Substitutions in an antibody Fv against the PABC domain of Hyd

The target was the PABC domain of the Drosophila melanogaster E3 ubiquitin-protein ligase Hyd.

Target sequence: SSDNATPESLNDHLSVHLQQIGERLYPKIHSINQTHAPKITGMLLEIPTPQLLSVISSDETLRQKVNEAIEIITFKQK

Starting Fv, numbered sequentially along each chain: VH: QVQLVQSGAEVKKPGASVKVSCKAFGYRFTIYDIHWVRQAPGQGLEWVGWIFPLLGITRYAQKFQGRVTMTRDTSISTAYMELSRLRSDDTAVYYCARLNNTKTFALDSWGQGTMVTVSS VL: DIQMTQSPSSVSASVGDRVTIACQASQYIGYSLNWYQQRPGKAPQLLIYAADNLASGVPSRFSGSGSGTDFTLTINSLQPEDFATYYCQQDSGDTLTFGGGTKLEIK

This is the structural model for those sequences.
């Protein structure tokens, strides 16, 4: 294998990972809230990696985070 | 500093197509919607549509459905809007704008605008 | 689509005046209403978001109010730099709609 990490290689991996996570999360988010799915997806993808892995692995955790995001979007935290 | 820089003015004949670019700087391009808004001379703002660059998901105003295509190239942080079958009432300044999805949830950064003139 | 009706289409006022601009949505939009300022020859700039929150750097003489279908932008002490066109814009769904604009002329 020629997969020795460099700064550019690490950025490429993070970029691919973010794309794959987004592709996995978006349909689930859309099924919960069609209207704001891109906004919610963007918000969730800013979550730090350890917590984001928890979100990916649990539909209950994802639904909780999506509901929190919907509340923020709908009330726009005053 | 968030900045959106658009391609230069275009002059087109009726029936042609135009493709306007919008290059983003200073933020993570892929996770914020890019909206396109146009303004005919002396007229108000008219929303054209948006693209979510990470996944290429789009929504278009009904008026433009079938004539507009929004795309992006994430490797160069650039969004595109293509409008086909141009007619004289498509003459307008076309703006791109970023949706803020952390605080305002509004269009908080705008490109400088691209004048598209459609004349026979 | 949600229609946004903005009034008046233009207004002429003096420095120091209080000016109000109205915006009405064709259906309930909660607080999902933004205001933009556009100076001549420039791109629009976000002024107020979520009906009543001032965007960063916006002077406190600007304020927004309303919810549901009826919204108001108020400038409490009009300054010469406030000469501009003002647009309301709804974002309650996945499409956006702008009001027709109000041109503020200062005398």
């Amino acid at each position: 294998s020629s997969d020795n990490a460099t700064p550019e290689s690490l950025n490429d991996h993070l970029s691919v990972h973010l794309q794959q996570i987004g592709e996995r999360l978006y349909p689930k988010i859309h099924s919960i809230n069609q209207t704001h799915a891109p906004k919610i997806t963007g918000m969730l993808l800013e979550i730090p990696t350890p917590q984001l892995l928890s979100v990916i692995s649990s539909d209950e955790t994802l639904r909780q985070k999506v509901n929190e995001a919907i509340e923020i979007i709908t009330f726009k935290q005053k | 500093q968030v900045q959106l820089v658009q391609s230069g003015a275009e002059v087109k004949k009726p029936g042609a197509s135009v493709k306007v670019s919008c290059k983003a700087f200073g933020y993570r391009f892929t996770i914020y919607d890019i909206h396109w808004v146009r303004q005919a001379p002396g007229q108000g703002l008219e929303w054209v549509g948006w693209i979510f660059p990470l996944l290429g998901i789009t929504r278009y105003a009904q008026k433009f459905q079938g004539r507009v295509t929004m795309t992006r190239d994430t490797s160069i942080s650039t969004a595109y809007m293509e409008l086909s079958r141009l007619r004289s009432d498509d003459t307008a300044v076309y703006y791109c704008a970023r949706l803020n999805n952390t605080k305002t949830f509004a269009l908080d950064s705008w490109g400088q605008g691209t004048m598209v003139t459609v004349s026979s | 689509d949600i229609q946004m009706t903005q009034s008046p289409s233009s207004v002429s006022a003096s420095v120091g005046d209080r000016v109000t601009i109205a915006c009405q949505a064709s259906q309930y939009i909660g607080y999902s209403l933004n205001w933009y300022q556009q100076r001549p020859g420039k791109a629009p700039q976000l002024l107020i978001y979520a009906a009543d929150n001032l965007a960063s750097g916006v002077p406190s003489r600007f304020s927004g109010s309303g919810s549901g279908t009826d919204f108001t932008l108020t400038i409490n002490s009009l300054q010469p730099e406030d000469f501009a066109t003002y647009y309301c814009q709804q974002d309650s769904g996945d499409t956006l709609t702008f009001g027709g604009g109000t041109k503020l002329e200062i005398k």

All structures and binding effects described here were predicted by computation, and none is an experimental finding.

The first mutant combined heavy Arg59Thr with light Asn34Glu and was predicted to weaken binding. Light Glu34 formed a salt bridge with target Lys76, which the asparagine had only grazed, while neither residue at heavy 59 held a contact. Elsewhere, heavy Phe105 lost target Ile73. The new charge pair was evidently not enough.

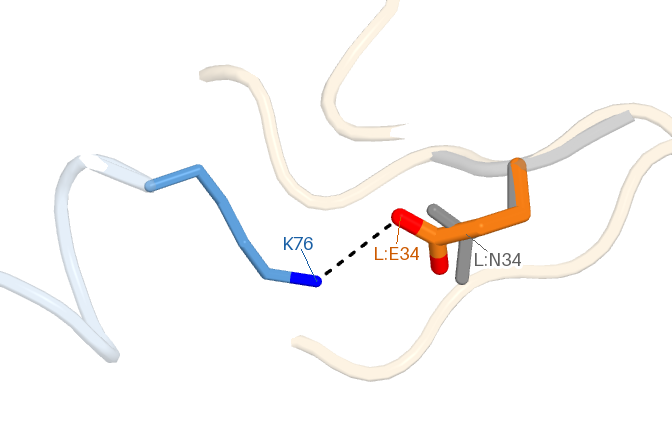
Light Asn34Glu near target Lys76, with the old side chain gray, the new one orange and the target blue. Each close-up shows one of several predicted models, with close polar atoms joined by dashes; a bond that most other predictions lack is treated as absent in the text.

Heavy Arg59Gln with light Asp94Asn was disfavored by the calculation. Light 94 still rested against target Thr35, and heavy 59 remained unengaged. Both substitutions removed a charge, but their direct contacts did not explain the result.

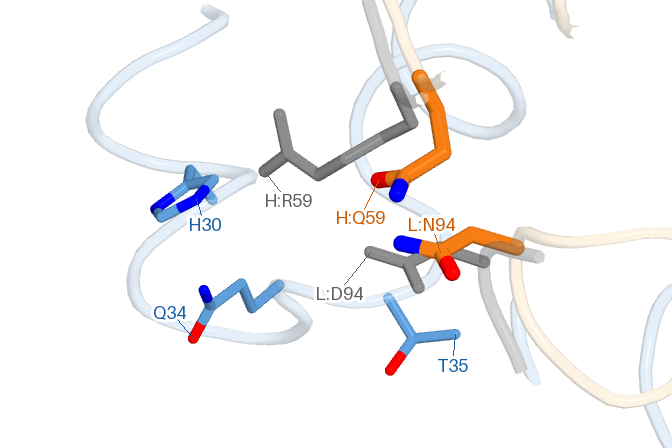
Light Asp94Asn and heavy Arg59Gln with target His30, Gln34 and Thr35.

Pairing heavy Phe52Ile with light Asp94Thr was predicted to weaken binding greatly. The phenylalanine had lain against target Pro38 and Thr41, and the aspartate against target Thr35, but the mutant could not be placed reliably. A branched side chain may have been a poor replacement for the flat ring, though neither substitution was tested alone.

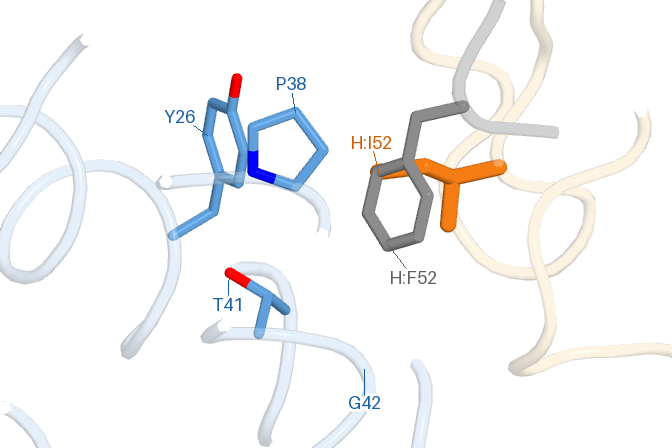
Heavy Phe52Ile with target Tyr26, Pro38, Thr41 and Gly42.

Heavy Trp50Ile with light Ser32Glu left predicted binding about the same. The isoleucine gave up the tryptophan's packing against target Pro38. Light 32, previously just within reach of target Lys76, now hydrogen-bonded to target His36 and touched Thr74. The gain and loss may have offset each other.

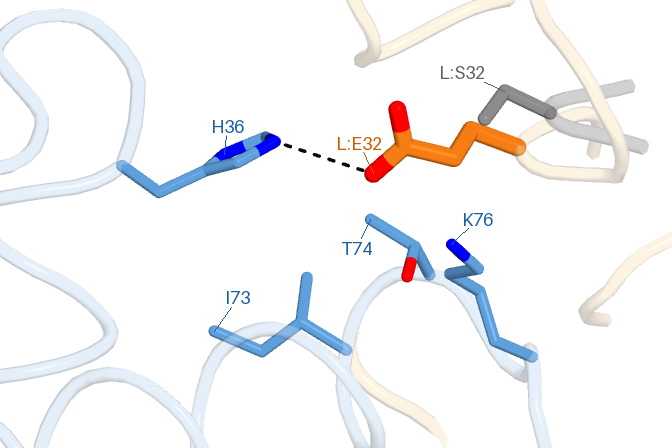
Light Ser32Glu with target His36, Ile73, Thr74 and Lys76.

The mutant carrying heavy Asn101Val and light Ala50Val was slightly disfavored by the calculation. Heavy Val101 settled against target Gly42 and Met43, which the asparagine had only brushed, and light 50 stayed on target Lys76. However, heavy Leu54 lost target Leu18 and its backbone hydrogen bond to target Gln19, perhaps outweighing the added packing.

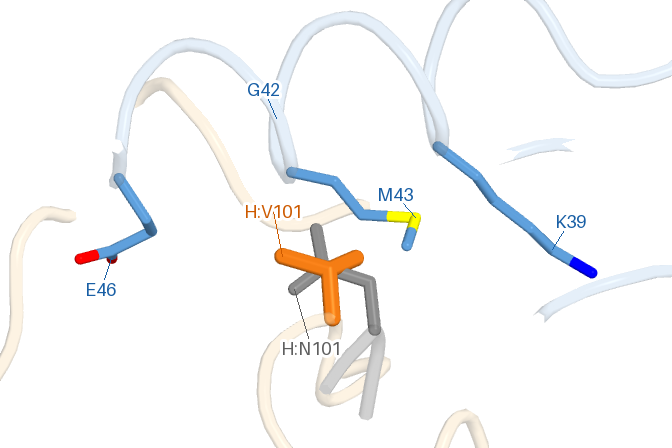
Heavy Asn101Val with target Lys39, Gly42, Met43 and Glu46.

Together, light Ser92Asp and Asp94Thr were predicted to weaken binding. Light 92 lost a faint contact with target His36, and light 94 loosened its hold on target Thr35. The salt bridge from light Asp52 to target Lys78 also disappeared. Moving the negative charge along this loop seemed to worsen the light chain's fit.

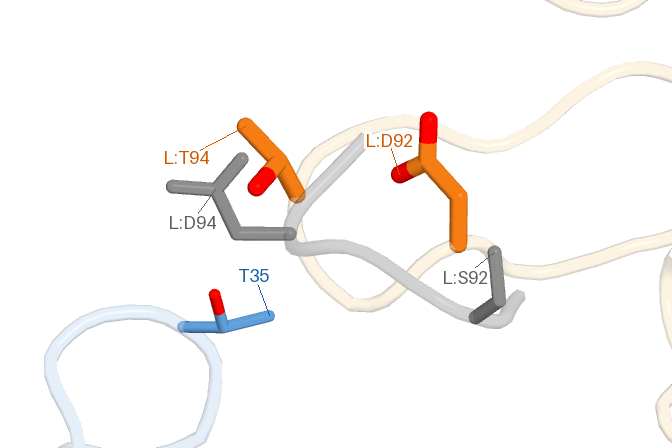
Light Ser92Asp and Asp94Thr beside target Thr35.

Light Ser92Leu alone made little difference to the calculation. The serine had skimmed target Thr35 and His36, and the leucine skimmed only His36, so the larger hydrophobic side chain apparently found little surface to bury.

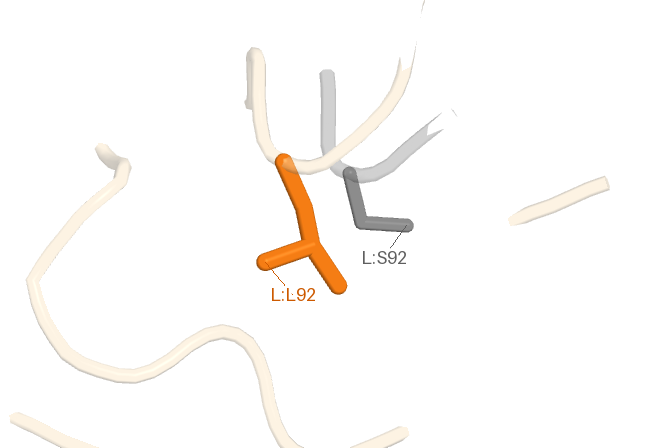
Light Ser92Leu, with no target residue close enough to draw.

For heavy Trp50Val with heavy Thr104Gln, the prediction was weaker binding. Valine did not maintain the packing against target Pro38, and glutamine lost the threonine's marginal contact with target Lys76. Light Asp52 also lost its salt bridge to target Lys78. Neither new side chain supplied a replacement contact, which may explain the decline.

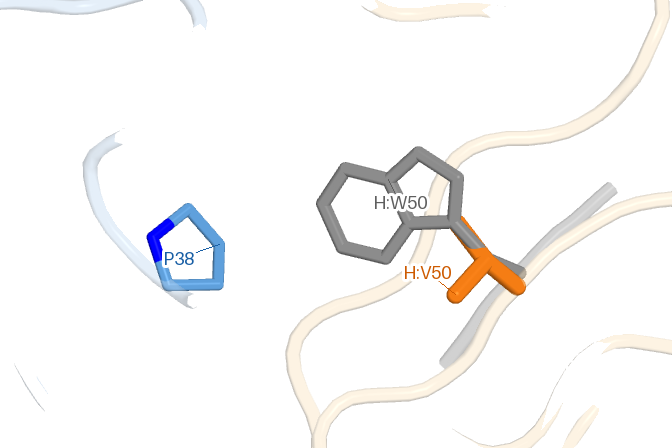
Heavy Trp50Val beside target Pro38.

Heavy Leu55Met combined with light Gly93Gln was disfavored by the calculation. The leucine had covered Gly22, Glu23 and Tyr26 on a target helix, whereas methionine missed Gly22. Light 93 remained peripheral, and heavy Ile31 lost target Leu45 and Glu46. Leucine's branched tip may have fitted the space over the glycine better, but the pairing left the cause open.

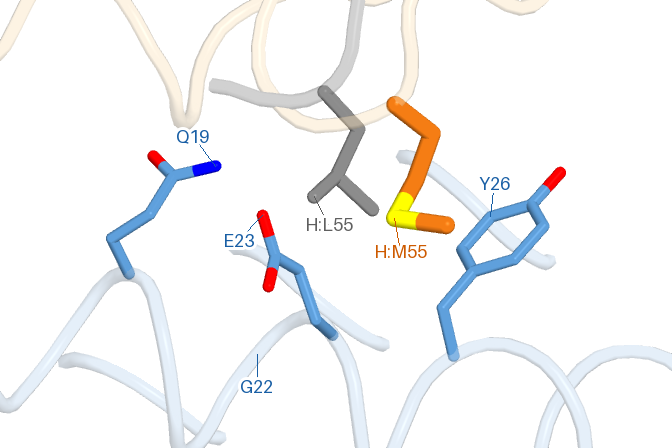
Heavy Leu55Met with target Gln19, Gly22, Glu23 and Tyr26.

The adjacent substitutions heavy Leu99Asp and Asn100Thr were predicted to strengthen binding, and this mutant replaced the starting Fv as the running best. In the third heavy-chain loop, Leu99 had simply leaned on target Lys39, whereas Asp99 formed a salt bridge with it. Heavy 100, previously unengaged, now grazed the same lysine, and heavy Phe105 packed against it too. Giving the lysine's positive charge a partner was the likeliest reason for the gain, although the aspartate was not tested separately.

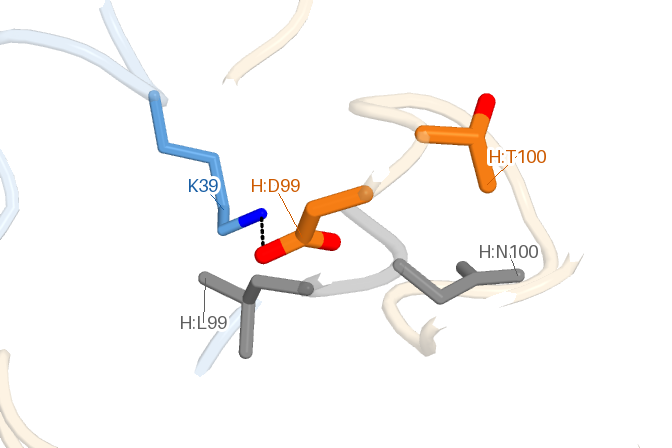
Heavy Leu99Asp and Asn100Thr beside target Lys39.

Adding heavy Tyr27Val and Trp50Met was slightly favored by the calculation, and both were carried forward. Heavy 27 had no stable contact before or after, and methionine touched target Pro38 more lightly than tryptophan had. Meanwhile, heavy Arg59 gained hydrogen bonds to the backbone of target Gln34 and Thr35. Removing the bulky ring may have let the arginine approach that loop, though the earlier mutants showed that a smaller heavy 50 did not guarantee a gain.

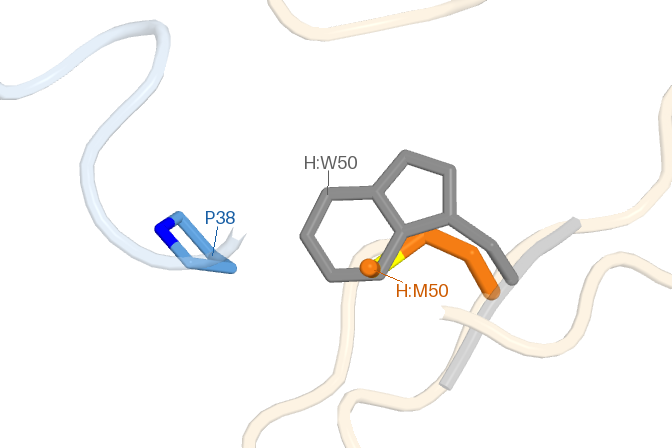
Heavy Trp50Met beside target Pro38.

With light Ala50Asp, predicted binding stayed level with the running best, and the substitution was not kept. The alanine had no persistent contact in this background, while aspartate made a salt bridge to target Lys76 and a backbone hydrogen bond to target Lys78. Such bonds at a chain end may be worth little because they compete with water and restrain a mobile segment.

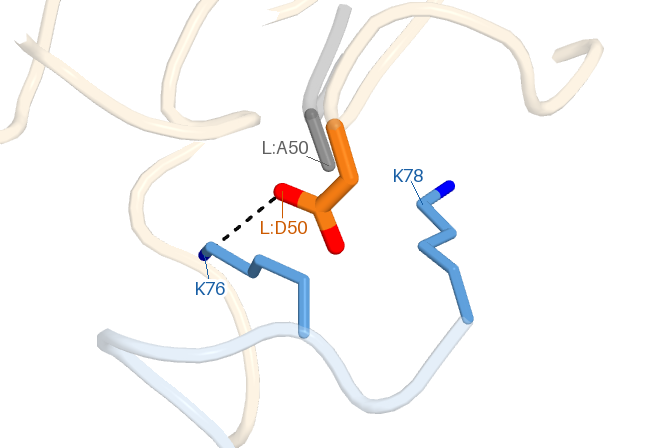
Light Ala50Asp with target Lys76 and Lys78.

Heavy Asn101Leu was neither favored nor disfavored by the calculation. Both residues hydrogen-bonded to target Lys39 through their backbone, an interaction that did not require the asparagine side chain.

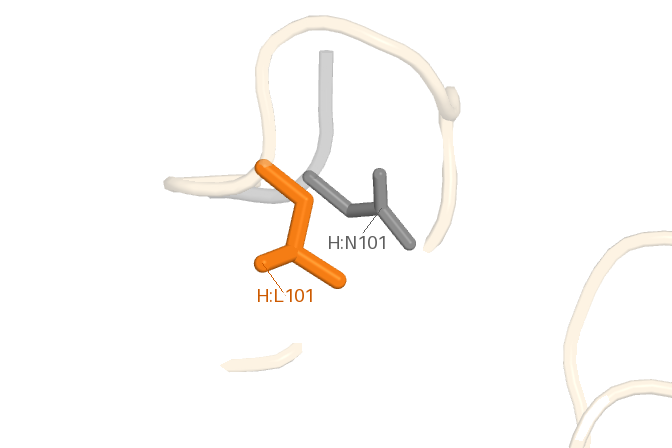
Heavy Asn101Leu, with no target residue near enough to show.

The single substitution heavy Phe105Ile was predicted to strengthen binding slightly and joined the running best. Isoleucine met the same target residues as the ring had: His36, Lys39 and Ile73. Elsewhere, heavy Met50 closed onto target Pro38, light Tyr31 reached target Phe75, and light Ala50 gained a backbone hydrogen bond to target Lys78. The smaller hydrophobic side chain may have let its neighbors settle closer.

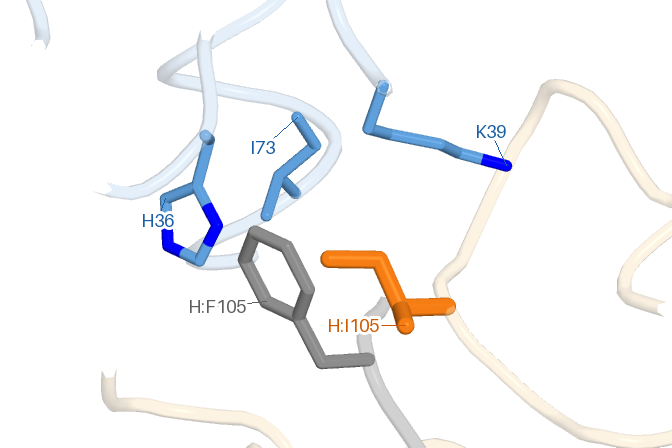
Heavy Phe105Ile with target His36, Lys39 and Ile73.

Heavy Arg28Trp with light Tyr31Phe produced no clear change in predicted binding. Tryptophan lay against target Ser2, Leu18 and Glu46, where arginine had made only glancing contacts. Light 31 kept target Phe75 but lost Lys78. The effects may have canceled, or both may have been small.

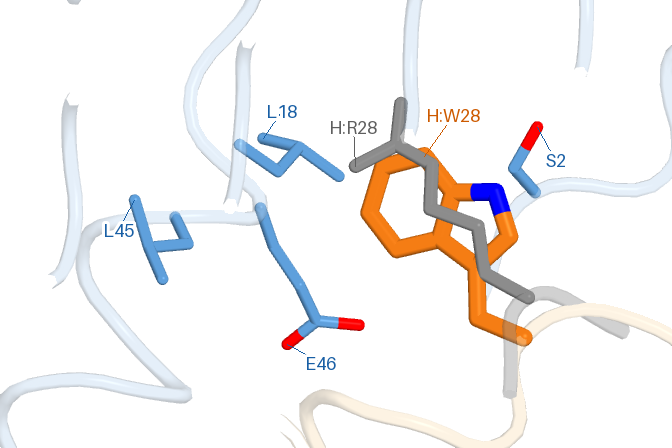
Heavy Arg28Trp with target Ser2, Leu18, Leu45 and Glu46.

Heavy Thr104His came out about even with the running best in the calculation. Histidine retained the packing against target Phe75, added target Ile72, and exchanged a hydrogen bond to target Lys39 for one to the Ile72 backbone. Heavy Met50 lost target Pro38 and heavy Ile105 lost target His36, suggesting a trade of contacts without net benefit.

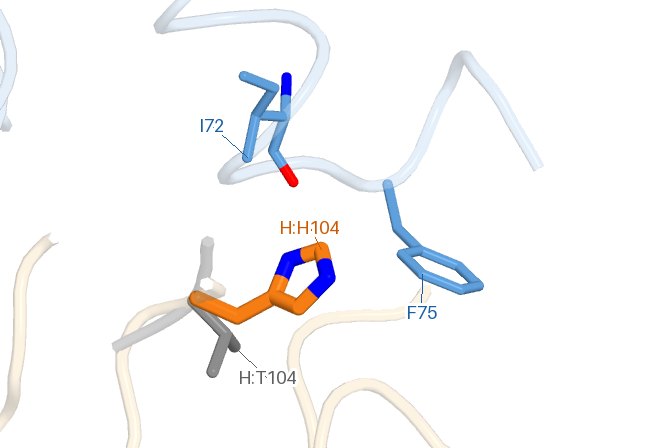
Heavy Thr104His with target Ile72 and Phe75.

Heavy Leu55Lys was strongly disfavored by the calculation, and no dependable arrangement of the complex emerged. The leucine had rested on target Gly22, Glu23 and Tyr26. Although the glutamate offered an opposite charge, the glycine and the tyrosine ring probably formed a nonpolar patch where burying a lysine was costly. Here the large effect belonged to a single substitution.

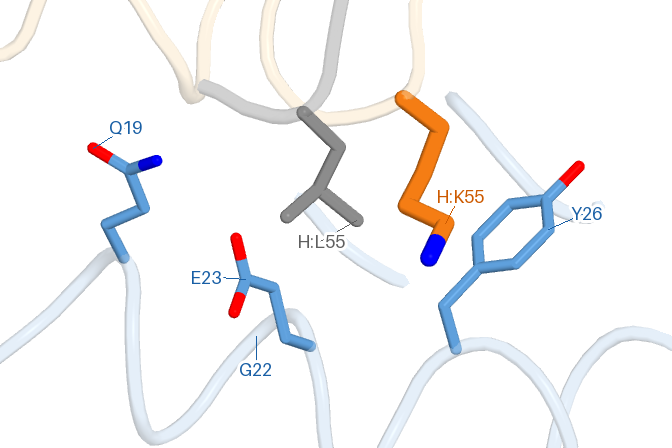
Heavy Leu55Lys with target Gln19, Gly22, Glu23 and Tyr26.

Combining heavy Phe52Met with light Asp91Tyr was predicted to weaken binding. Methionine kept target Pro38 but lost Thr41 and Gly42. Light 91, which had only grazed target His36, now packed against target Ile73 and hydrogen-bonded to its backbone, while light Tyr31 and Ala50 both lost target Phe75. This again suggested a need for the ring at heavy 52, without isolating it.

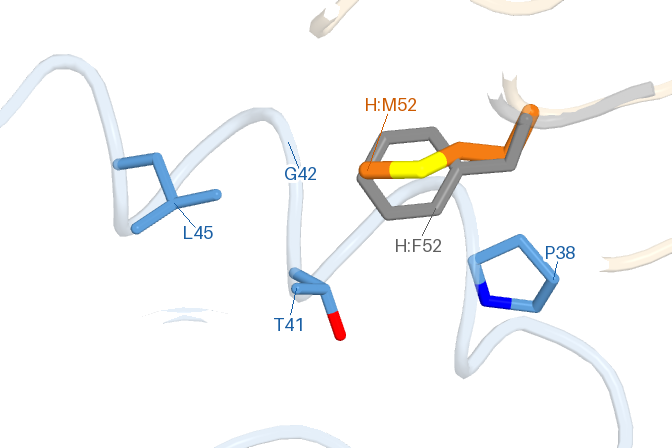
Heavy Phe52Met with target Pro38, Thr41, Gly42 and Leu45.

Light Ala50Tyr left predicted binding essentially unchanged. Alanine had contacted target Phe75 and Lys78, whereas tyrosine spread across target Thr74, Phe75 and Lys76 and hydrogen-bonded to the backbone there. In exchange, light Tyr31 lost target Phe75 and light Asp52 lost its salt bridge, so the larger residue seemed mainly to displace its neighbors' contacts.

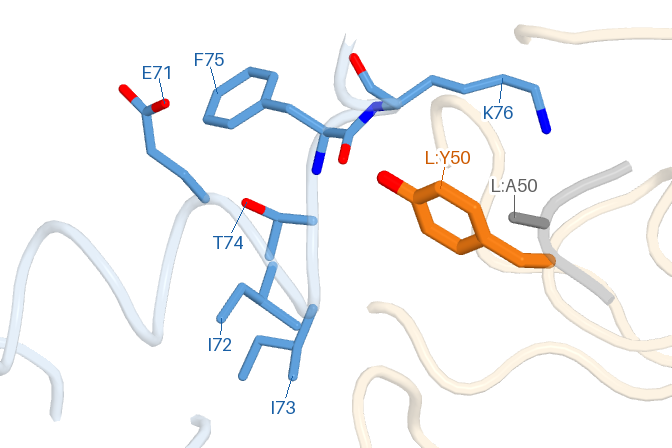
Light Ala50Tyr with target residues Glu71 through Lys76.

The best design overall carried heavy Tyr27Val, Trp50Met, Leu99Asp, Asn100Thr and Phe105Ile, with the light chain unchanged. The calculation strongly favored it over the starting Fv, and its interface was modeled with confidence.

Final sequences: VH: QVQLVQSGAEVKKPGASVKVSCKAFGVRFTIYDIHWVRQAPGQGLEWVGMIFPLLGITRYAQKFQGRVTMTRDTSISTAYMELSRLRSDDTAVYYCARDTNTKTIALDSWGQGTMVTVSS VL: DIQMTQSPSSVSASVGDRVTIACQASQYIGYSLNWYQQRPGKAPQLLIYAADNLASGVPSRFSGSGSGTDFTLTINSLQPEDFATYYCQQDSGDTLTFGGGTKLEIK

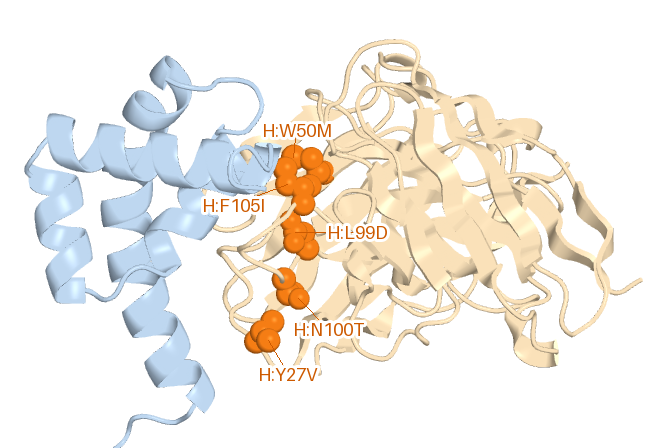
The whole final complex, with the target pale blue, the binder pale orange and the side chains that differ from the start as orange spheres.

Taken together, the predictions favored hydrophobic heavy-chain packing on the target's helices, with an acidic partner for target Lys39. Heavy Leu54, Leu55 and Ile57 covered the helix face from target Leu18 to Tyr26, and heavy Phe52 laid its ring over target Pro38, Thr41 and Gly42. Heavy Ile31 and Tyr32 engaged target Glu46. The clearest gain came with heavy Asp99 and Thr100 at target Lys39. Isoleucine was slightly preferred to phenylalanine at heavy 105, and methionine served at heavy 50, alongside heavy Arg59's hydrogen bonds to the target backbone.

The predictions argued most directly against lysine in place of the nonpolar heavy Leu55. With the weaker evidence of paired substitutions, they also favored keeping the aromatic ring at heavy 52, the arginine at heavy 59 and the aspartate at light 94. They gave little reason to pursue extra salt bridges or bulk around the target's C-terminal tail, where added contacts repeatedly failed to strengthen predicted binding.